User: My target is the bacterial large ribosomal subunit protein uL22: MQMQARYIPSEYRALYRYARISPRKARLVVDVVRNKQVDEALAILSTMPHRAARMVEKVIASALANAIDQQEPDPKKLHVVKIWVDEGPRLKRLRPISRGMATIIQRRMCHIGVHLGYPERG

The starting nanobody is: EVQLVESGGGLVQPGGSLTLSCAASGSVGILYSMAWYRQAPGKKRELVAGIDIFGTTDYADSVKGRFTISRDNAKNSVYLQMNSLRAEDTAVYYCAVGEHFKPIPEHWGQGTLVTVSS

A model of the two together, with the target as the first chain:
Amino acid sequence: MQMQARYIPSEYRALYRYARISPRKARLVVDVVRNKQVDEALAILSTMPHRAARMVEKVIASALANAIDQQEPDPKKLHVVKIWVDEGPRLKRLRPISRGMATIIQRRMCHIGVHLGYPERG
Amino acid sequence: EVQLVESGGGLVQPGGSLTLSCAASGSVGILYSMAWYRQAPGKKRELVAGIDIFGTTDYADSVKGRFTISRDNAKNSVYLQMNSLRAEDTAVYYCAVGEHFKPIPEHWGQGTLVTVSS
């Protein structure tokens, strides 16, 4: 039987690399859920129609799964204590615009990171 | 696309125990609650036990204290430990998966028969 402290890490982390969404669009979504309790954050995201919201849901859920796996005593009280978007690489794509012509567009990507934990307790 | 594979059903004596398992594969998603339902002959399908994305459990009154639901996120699996089985627990048991914020599960297994014979 393994002895383990009841309060191991105060935060649980996940990173969604190479998300096929622009950093600007992702930041709009992460700003809405920063510092929210996880249940509230997921409820807000569930009402948002954006692809970025689905990606943010995935990264939060991954951190939540890590918390449960590490035997967090009260996962519902976790908060999104840190969430951020890093710029990722760009992909160059050809987009047809007329007969025999194309333009080069850049498809941006980003990395979305999250920490779940408890707000400052003194 | 979600695929649910149930196992563990069978014939058991009253007072016995049985563990049902359900493995979810494919695109299970990340905000899914998992549950067990049952349907006895001539009766409507009823919720037996559920477990949400936070690990919060819910049980039908008829099974409280005897049945325990659990999930293993690493295996995408849900389990139902059934103890102190009674004849009235005889039913087809269904694994179900649905989005956390929706009231009705979207995906169902094919069912596994549990018979408690006195």
């Amino acid at each position: 039987m393994q002895m383990q402290a009841r309060y191991i890490p105060s935060e649980y982390r996940a990173l969604y690399r190479y998300a096929r969404i622009s950093p600007r669009k992702a930041r709009l979504v992460v700003d809405v859920v920063r510092n929210k309790q996880v249940d509230e954050a997921l409820a807000i995201l569930s009402t948002m129609p954006h692809r970025a919201a689905r990606m943010v849901e995935k990264v939060i859920a991954s951190a939540l799964a890590n918390a449960i796996d590490q035997q967090e005593p009260d996962p519902k009280k976790l908060h999104v204590v840190k969430i951020w978007v890093d710029e990722g690489p760009r992909l160059k794509r050809l987009r047809p615009i007329s007969r025999g012509m194309a333009t080069i567009i850049q498809r941006r990507m980003c990395h979305i990171g999250v920490h779940l934990g408890y707000p400052e307790r003194g | 696309e979600v695929q649910l594979v149930e196992s563990g059903g069978g014939l058991v004596q009253p007072g016995g125990s049985l563990t049902l398992s359900c493995a979810a594969s494919g695109s299970v998603g990340i905000l899914y609650s998992m549950a067990w339902y049952r349907q006895a002959p001539g009766k409507k399908r009823e919720l037996v036990a559920g477990i949400d994305i936070f690990g919060t459990t819910d049980y039908a009154d008829s099974v409280k204290g005897r049945f325990t639901i659990s999930r293993d996120n690493a295996k995408n699996s849900v389990y139902l430990q059934m103890n102190s089985l009674r004849a009235e627990d005889t039913a087809v048991y269904y694994c179900a998966v649905g989005e956390h914020f929706k009231p009705i599960p979207e995906h169902w297994g094919q069912g596994t028969l549990v018979t408690v014979s006195s």

How does it sit on the target?

Model: It lies against a mostly helical surface. With each chain numbered sequentially, binder I30 in CDR1 touches target K58 and A61, and binder L31 meets target L42 and E57. CDR2's F54 rests on target V38, D39, L64, P75 and K76, and CDR3's F101 on target L42, A43 and S46. All structures and effects here come from computation, not experiment.

User: Call the best design so far the parent. What do the binder swaps F54→E and F101→L do to it?

Model: They replace the two rings covering those last patches. Predicted affinity falls, and the candidate has no reliable pose. Glutamate may suit the largely nonpolar patch beside target D39 poorly, but either swap could be responsible.

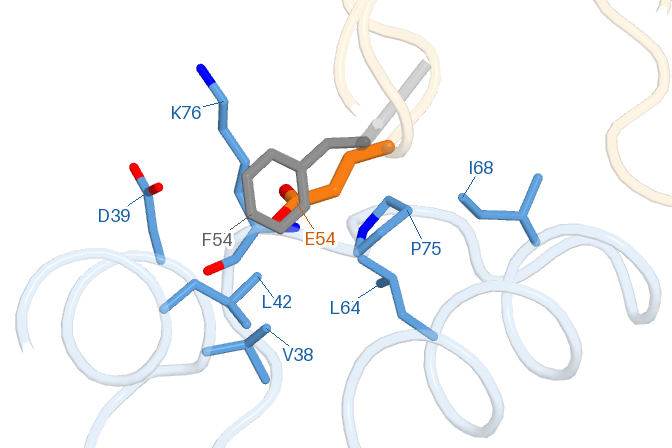
F54→E overlaid on the parent's pose, with the old side chain gray, the new one orange, and target residues including V38, D39 and L64 blue. In every panel, a dashed line is a polar contact in that particular model; the text goes by what most predictions agree on, which may be fewer bonds.

User: What about I30→G with S33→Y?

Model: I30 touches target K58 and A61, while binder S33 has no stable contact. Computed binding goes down, and placement is uncertain. Glycine may give up packing, or tyrosine may crowd the loop.

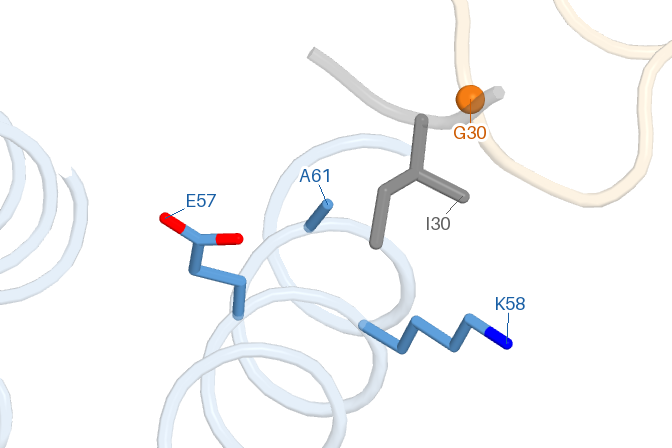
I30→G overlaid on the parent's pose, near target E57, K58 and A61.

User: And Y32→L with T56→D?

Model: Y32 in CDR1 has no lasting contact, and T56 in CDR2 grazes target K76. Predicted affinity rises, making this candidate the parent. L32 packs against target E57 and A61, and D56 forms a salt bridge with target K76; both plausibly help. The pose shifts, bringing binder I53, F54 and H100 against target I68, L42 and R54, respectively. Binder L31 leaves target L42, and binder F101 leaves target A43.

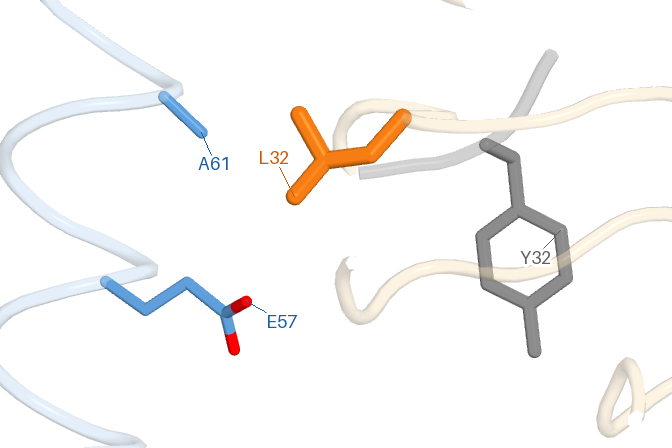
Y32→L beside target E57 and A61.

User: How do F54→W and D56→Y fare?

Model: F54 covers its original patch plus target L42, and D56 pairs with target K76. Predicted affinity is far lower, with no dependable pose. Tyrosine cannot keep the salt bridge, and tryptophan may be too bulky.

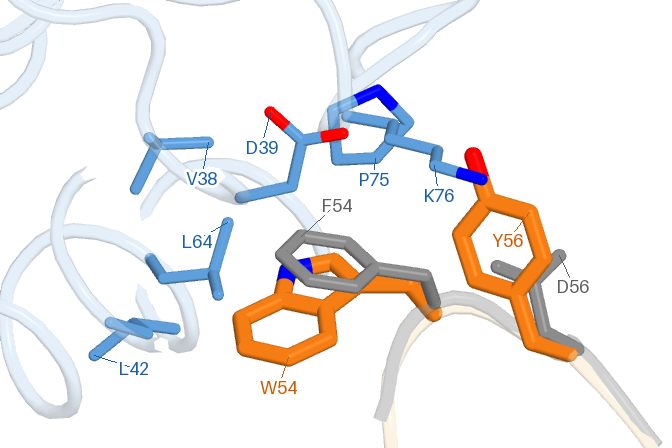
F54→W and D56→Y overlaid on the parent's pose, near target V38, L64 and K76.

User: Suppose we take F54→G and F101→L?

Model: F54 occupies that same patch, while F101 touches target L42 and hydrogen-bonds through its backbone to target E57. Computed binding goes down sharply. No clear pose emerges, but losing both rings probably removes much of the nonpolar packing.

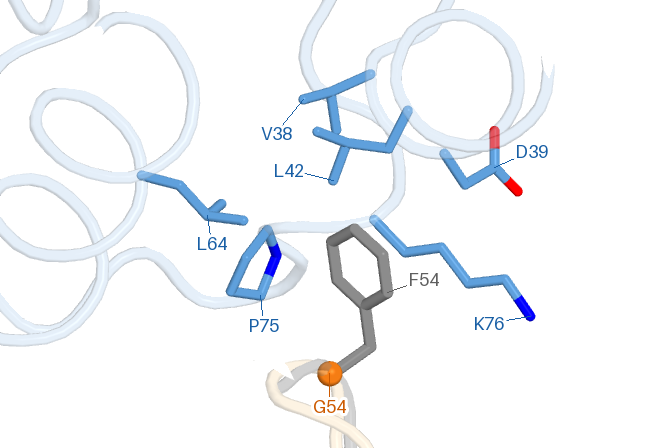
F54→G overlaid on the parent's pose, near target V38, L42 and L64.

User: What does H100→R do alone?

Model: H100 in CDR3 lies against target R54 and E57, hydrogen-bonding to the latter. Predicted affinity is much higher, and this becomes the parent. Arginine forms a salt bridge with target E57 and a hydrogen bond to the backbone of target S46. These likely outweigh the repulsion from target R54, which it still packs against. Binder F101 also regains target A43, and binder K102 meets target S46.

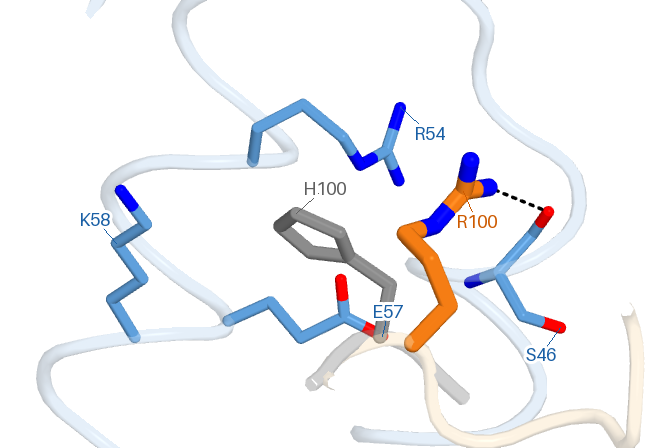
H100→R among target S46, R54 and E57.

User: What follows from F54→I with F101→W?

Model: F54 sits on the patch around target V38 and L64; F101 contacts target L42, A43 and E57. Predicted affinity falls steeply, leaving the pose unresolved. Both replacements are hydrophobic, so shape seems to matter at one or both sites.

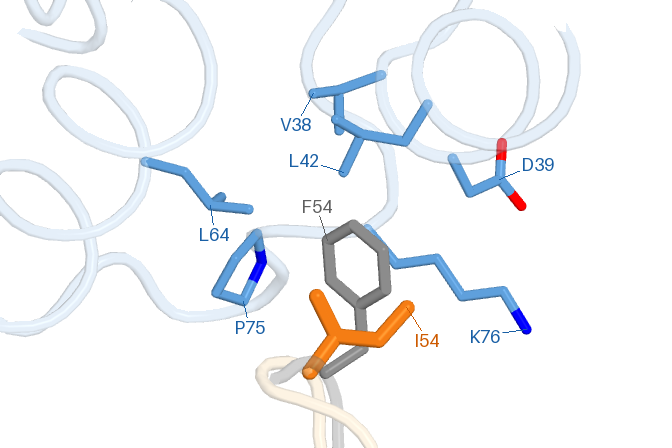
F54→I overlaid on the parent's pose, near target V38, L64 and P75.

User: And I30→E with L32→Y?

Model: I30 now touches target A61 and A65, and L32 touches target E57 and A61. Computed binding goes down a long way, without a trustworthy pose. A charge facing alanines could be costly, as could the larger residue at binder position 32.

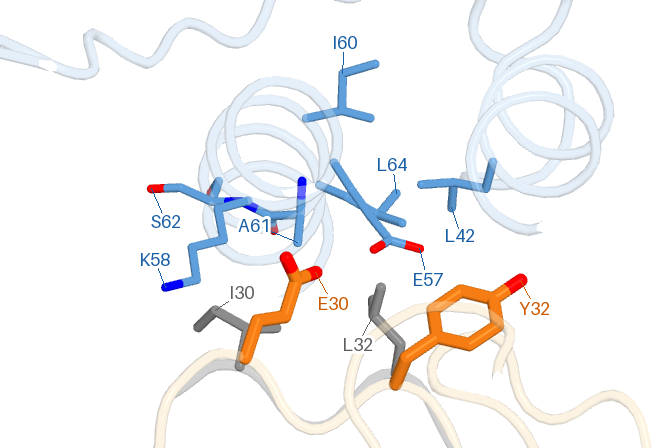
L32→Y and I30→E overlaid on the parent's pose, near target E57, K58 and A61.

User: What about L32→Y by itself?

Model: It replaces the leucine lying on target E57 and A61. Predicted affinity is far lower and the pose doubtful. This swap suffices for a large loss, perhaps because the ring cannot fit against the helix, so the effect of I30→E remains unknown.

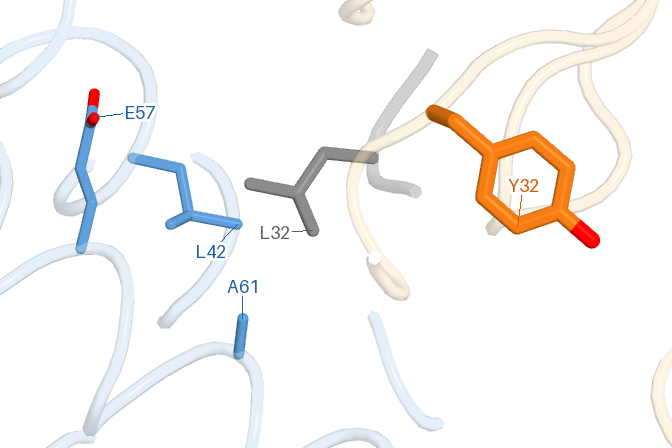
L32→Y beside target L42, E57 and A61.

User: How does F54→R with R100→Y compare?

Model: F54 covers the patch around target L64, and R100 engages target S46, R54 and E57. There is a large fall in predicted affinity, with no settled placement. Likely causes are a charge on mostly nonpolar surface and the loss of arginine's salt bridge.

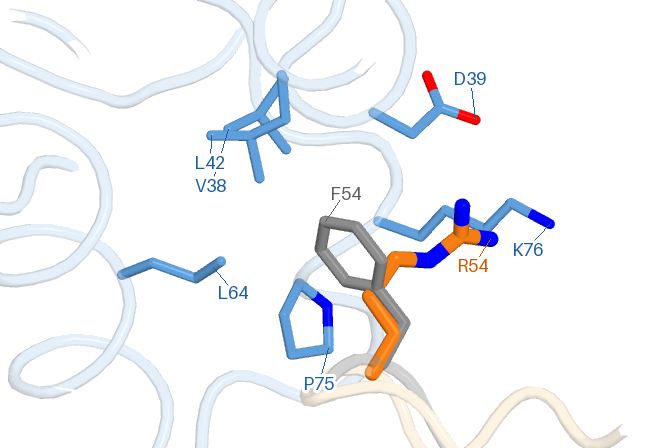
Binder F54→R overlaid on the parent's pose, near target V38, L64 and K76.

User: And F101→K?

Model: F101 rests on target L42 and A43, its backbone bonded to target E57. Predicted affinity is about unchanged, so the parent stays. Lysine packs along target D39, L42 and A43, adding a salt bridge to that aspartate and a backbone hydrogen bond to target S46. Losses may offset this: binder L32 trades target E57 and A61 for target L42, which binder F54 leaves.

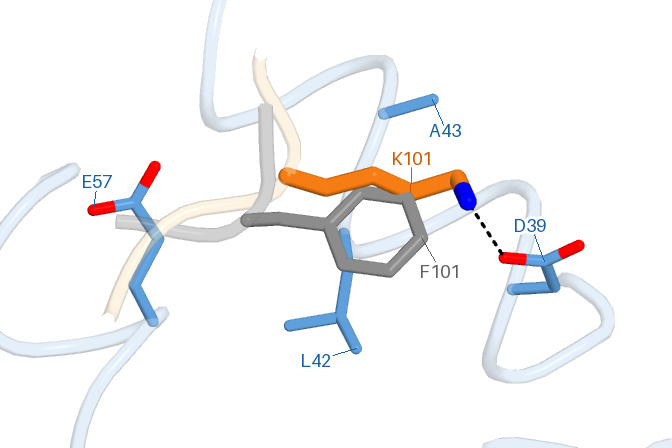
F101→K near target D39, L42 and A43.

User: What happens with I53→Y and R100→Y?

Model: I53 in CDR2 touches target L64 and I68, while R100 meets target S46, R54 and E57. Computed binding goes down heavily, and the candidate cannot be placed with confidence. Crowding in CDR2 or losing arginine's polar bonds could explain it.

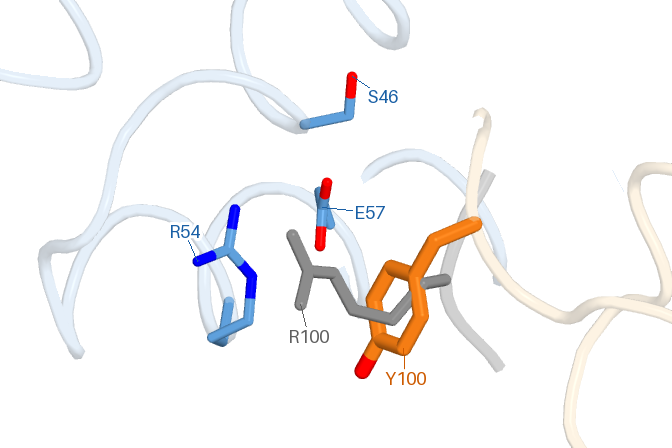
R100→Y near target S46, R54 and E57.

User: And F54→V with R100→A?

Model: F54 spans the patch around target V38, and R100 reaches target S46, R54 and E57. Predicted affinity is much lower, with no convincing pose. The shorter side chains probably cannot reach as many partners.

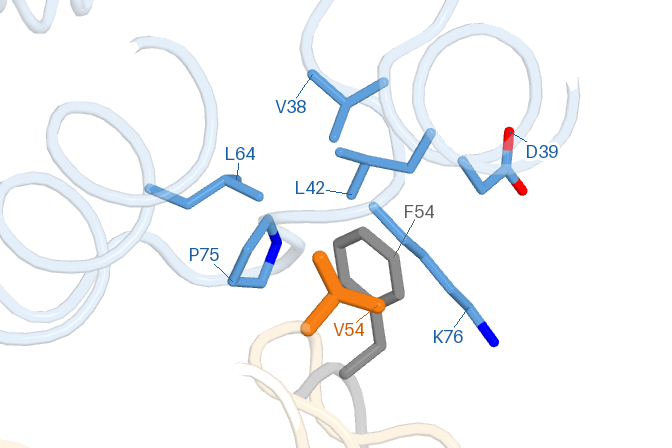
F54→V facing target V38, L42 and L64.

User: What about E99→M with K102→F in CDR3?

Model: E99 only brushes target E57, and K102 leans on target S46. Predicted affinity falls substantially. Methionine likewise skims target E57, and phenylalanine hardly reaches target S46. Binder R100 loses its salt bridge to target E57, and binder F101 its backbone bond there, suggesting that the swaps disturb the loop between them.

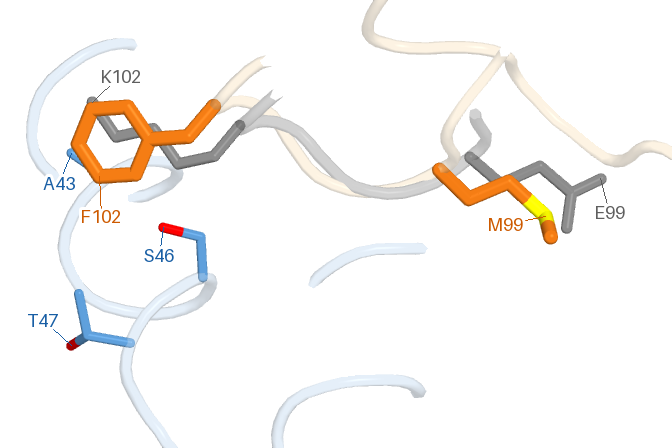
K102→F and E99→M with target A43, S46 and T47.

User: How does L32→F do?

Model: L32 sits against target E57 and A61. Computed binding goes down greatly, and the pose is uncertain. Since tyrosine behaves similarly, the likely problem is the ring's bulk rather than a hydroxyl.

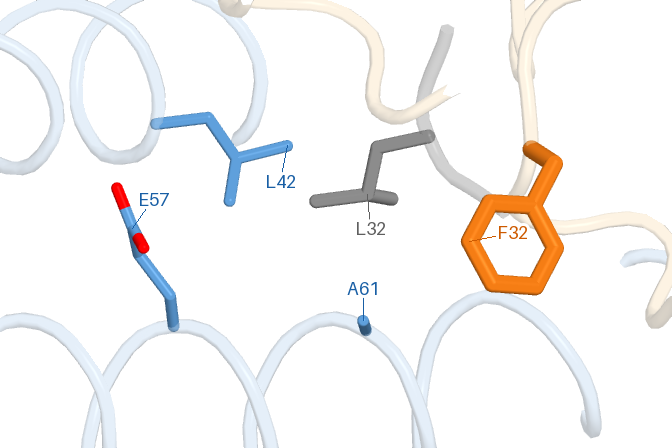
L32→F beside target L42, E57 and A61.

User: And D58→N with F101→Y?

Model: D58 in CDR2 has no consistent contact; F101 touches target L42 and A43 and bonds to target E57. Predicted affinity rises, and both swaps pass into the parent. Binder N58 still has no steady partner. Tyrosine keeps the packing and extends it to target D39, while its backbone bond moves to target S46. Binder L32 leaves target E57, and binder K102 leaves target S46. Tyrosine's wider contact may help, though neither swap is tested alone.

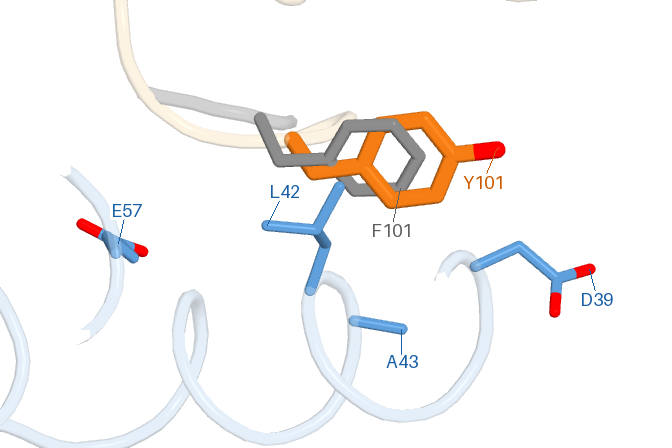
F101→Y near target D39, L42 and A43.

User: What does I30→V change?

Model: I30 now lies across target A61, S62 and A65. Predicted affinity is lower. Valine keeps both alanines but misses the serine, probably because it is a carbon shorter.

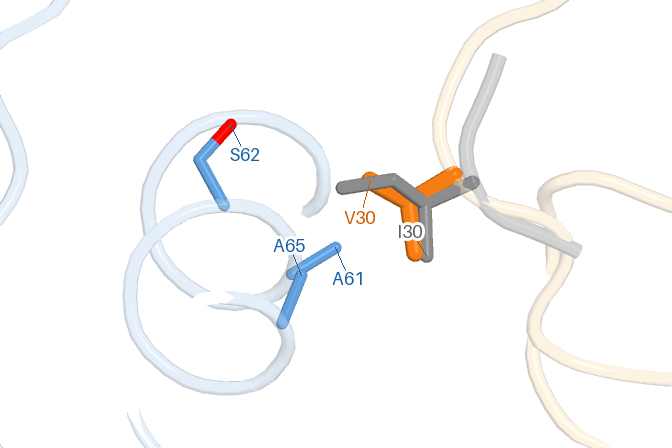
I30→V against target A61, S62 and A65.

User: And I30→F with R100→K?

Model: I30 has those same partners, while R100 now lies against target R54 and bonds to the backbone of target S46. Computed binding goes down sharply. Phenylalanine keeps target A61 and S62 but loses target A65. Lysine stays against the like-charged target R54 without the hydrogen bond, suggesting that positive charge alone may not replace arginine.

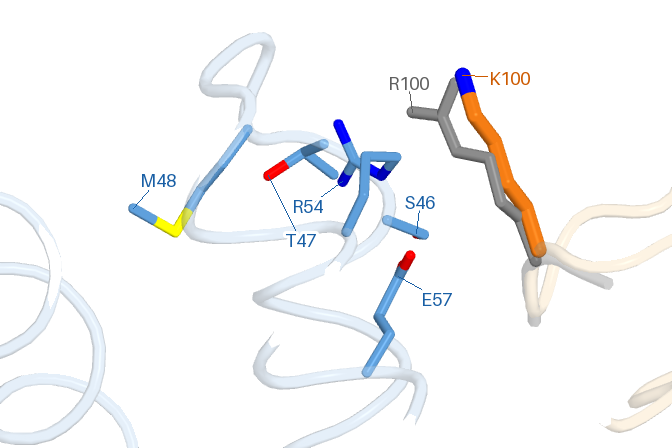
R100→K near target S46, R54 and E57.

User: Which design is best overall?

Model: The one carrying Y32→L, T56→D, D58→N, H100→R and F101→Y, whose modelled interface is confident and whose predicted affinity is far higher than the start's: EVQLVESGGGLVQPGGSLTLSCAASGSVGILLSMAWYRQAPGKKRELVAGIDIFGDTNYADSVKGRFTISRDNAKNSVYLQMNSLRAEDTAVYYCAVGERYKPIPEHWGQGTLVTVSS

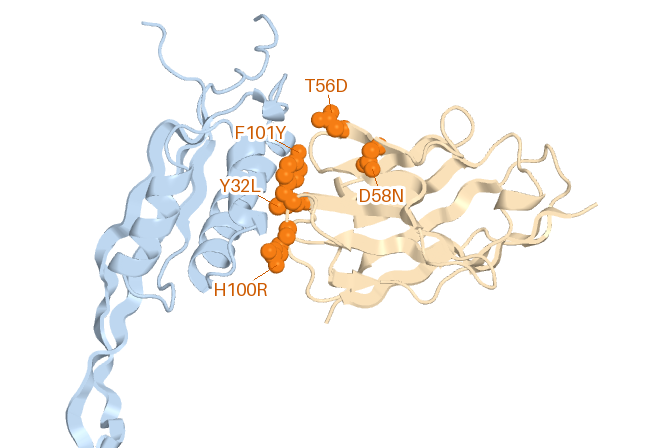
The final complex, with the target pale blue, the binder pale orange and side chains that differ from the start as orange spheres.

User: What does this target want from a binder?

Model: The predictions favor closely fitted nonpolar side chains supported by polar bonds. In CDR1, that means isoleucine at 30 and leucine at 32, around target A61. In CDR2, they favor isoleucine at 53 against target L64 and I68, phenylalanine at 54 on target V38, L64 and P75, and aspartate at 56 to pair with target K76. In CDR3, they favor arginine at 100, reaching the backbone of target S46, and tyrosine at 101 across target D39, L42 and A43, where lysine roughly matches phenylalanine.

They argue against aromatic rings at binder position 32, shortening binder I30, and replacing binder E99 and K102 together with hydrophobic residues. Every candidate replacing binder F54 or R100 also has lower predicted affinity, though each carries a second swap, so the individual costs remain uncertain.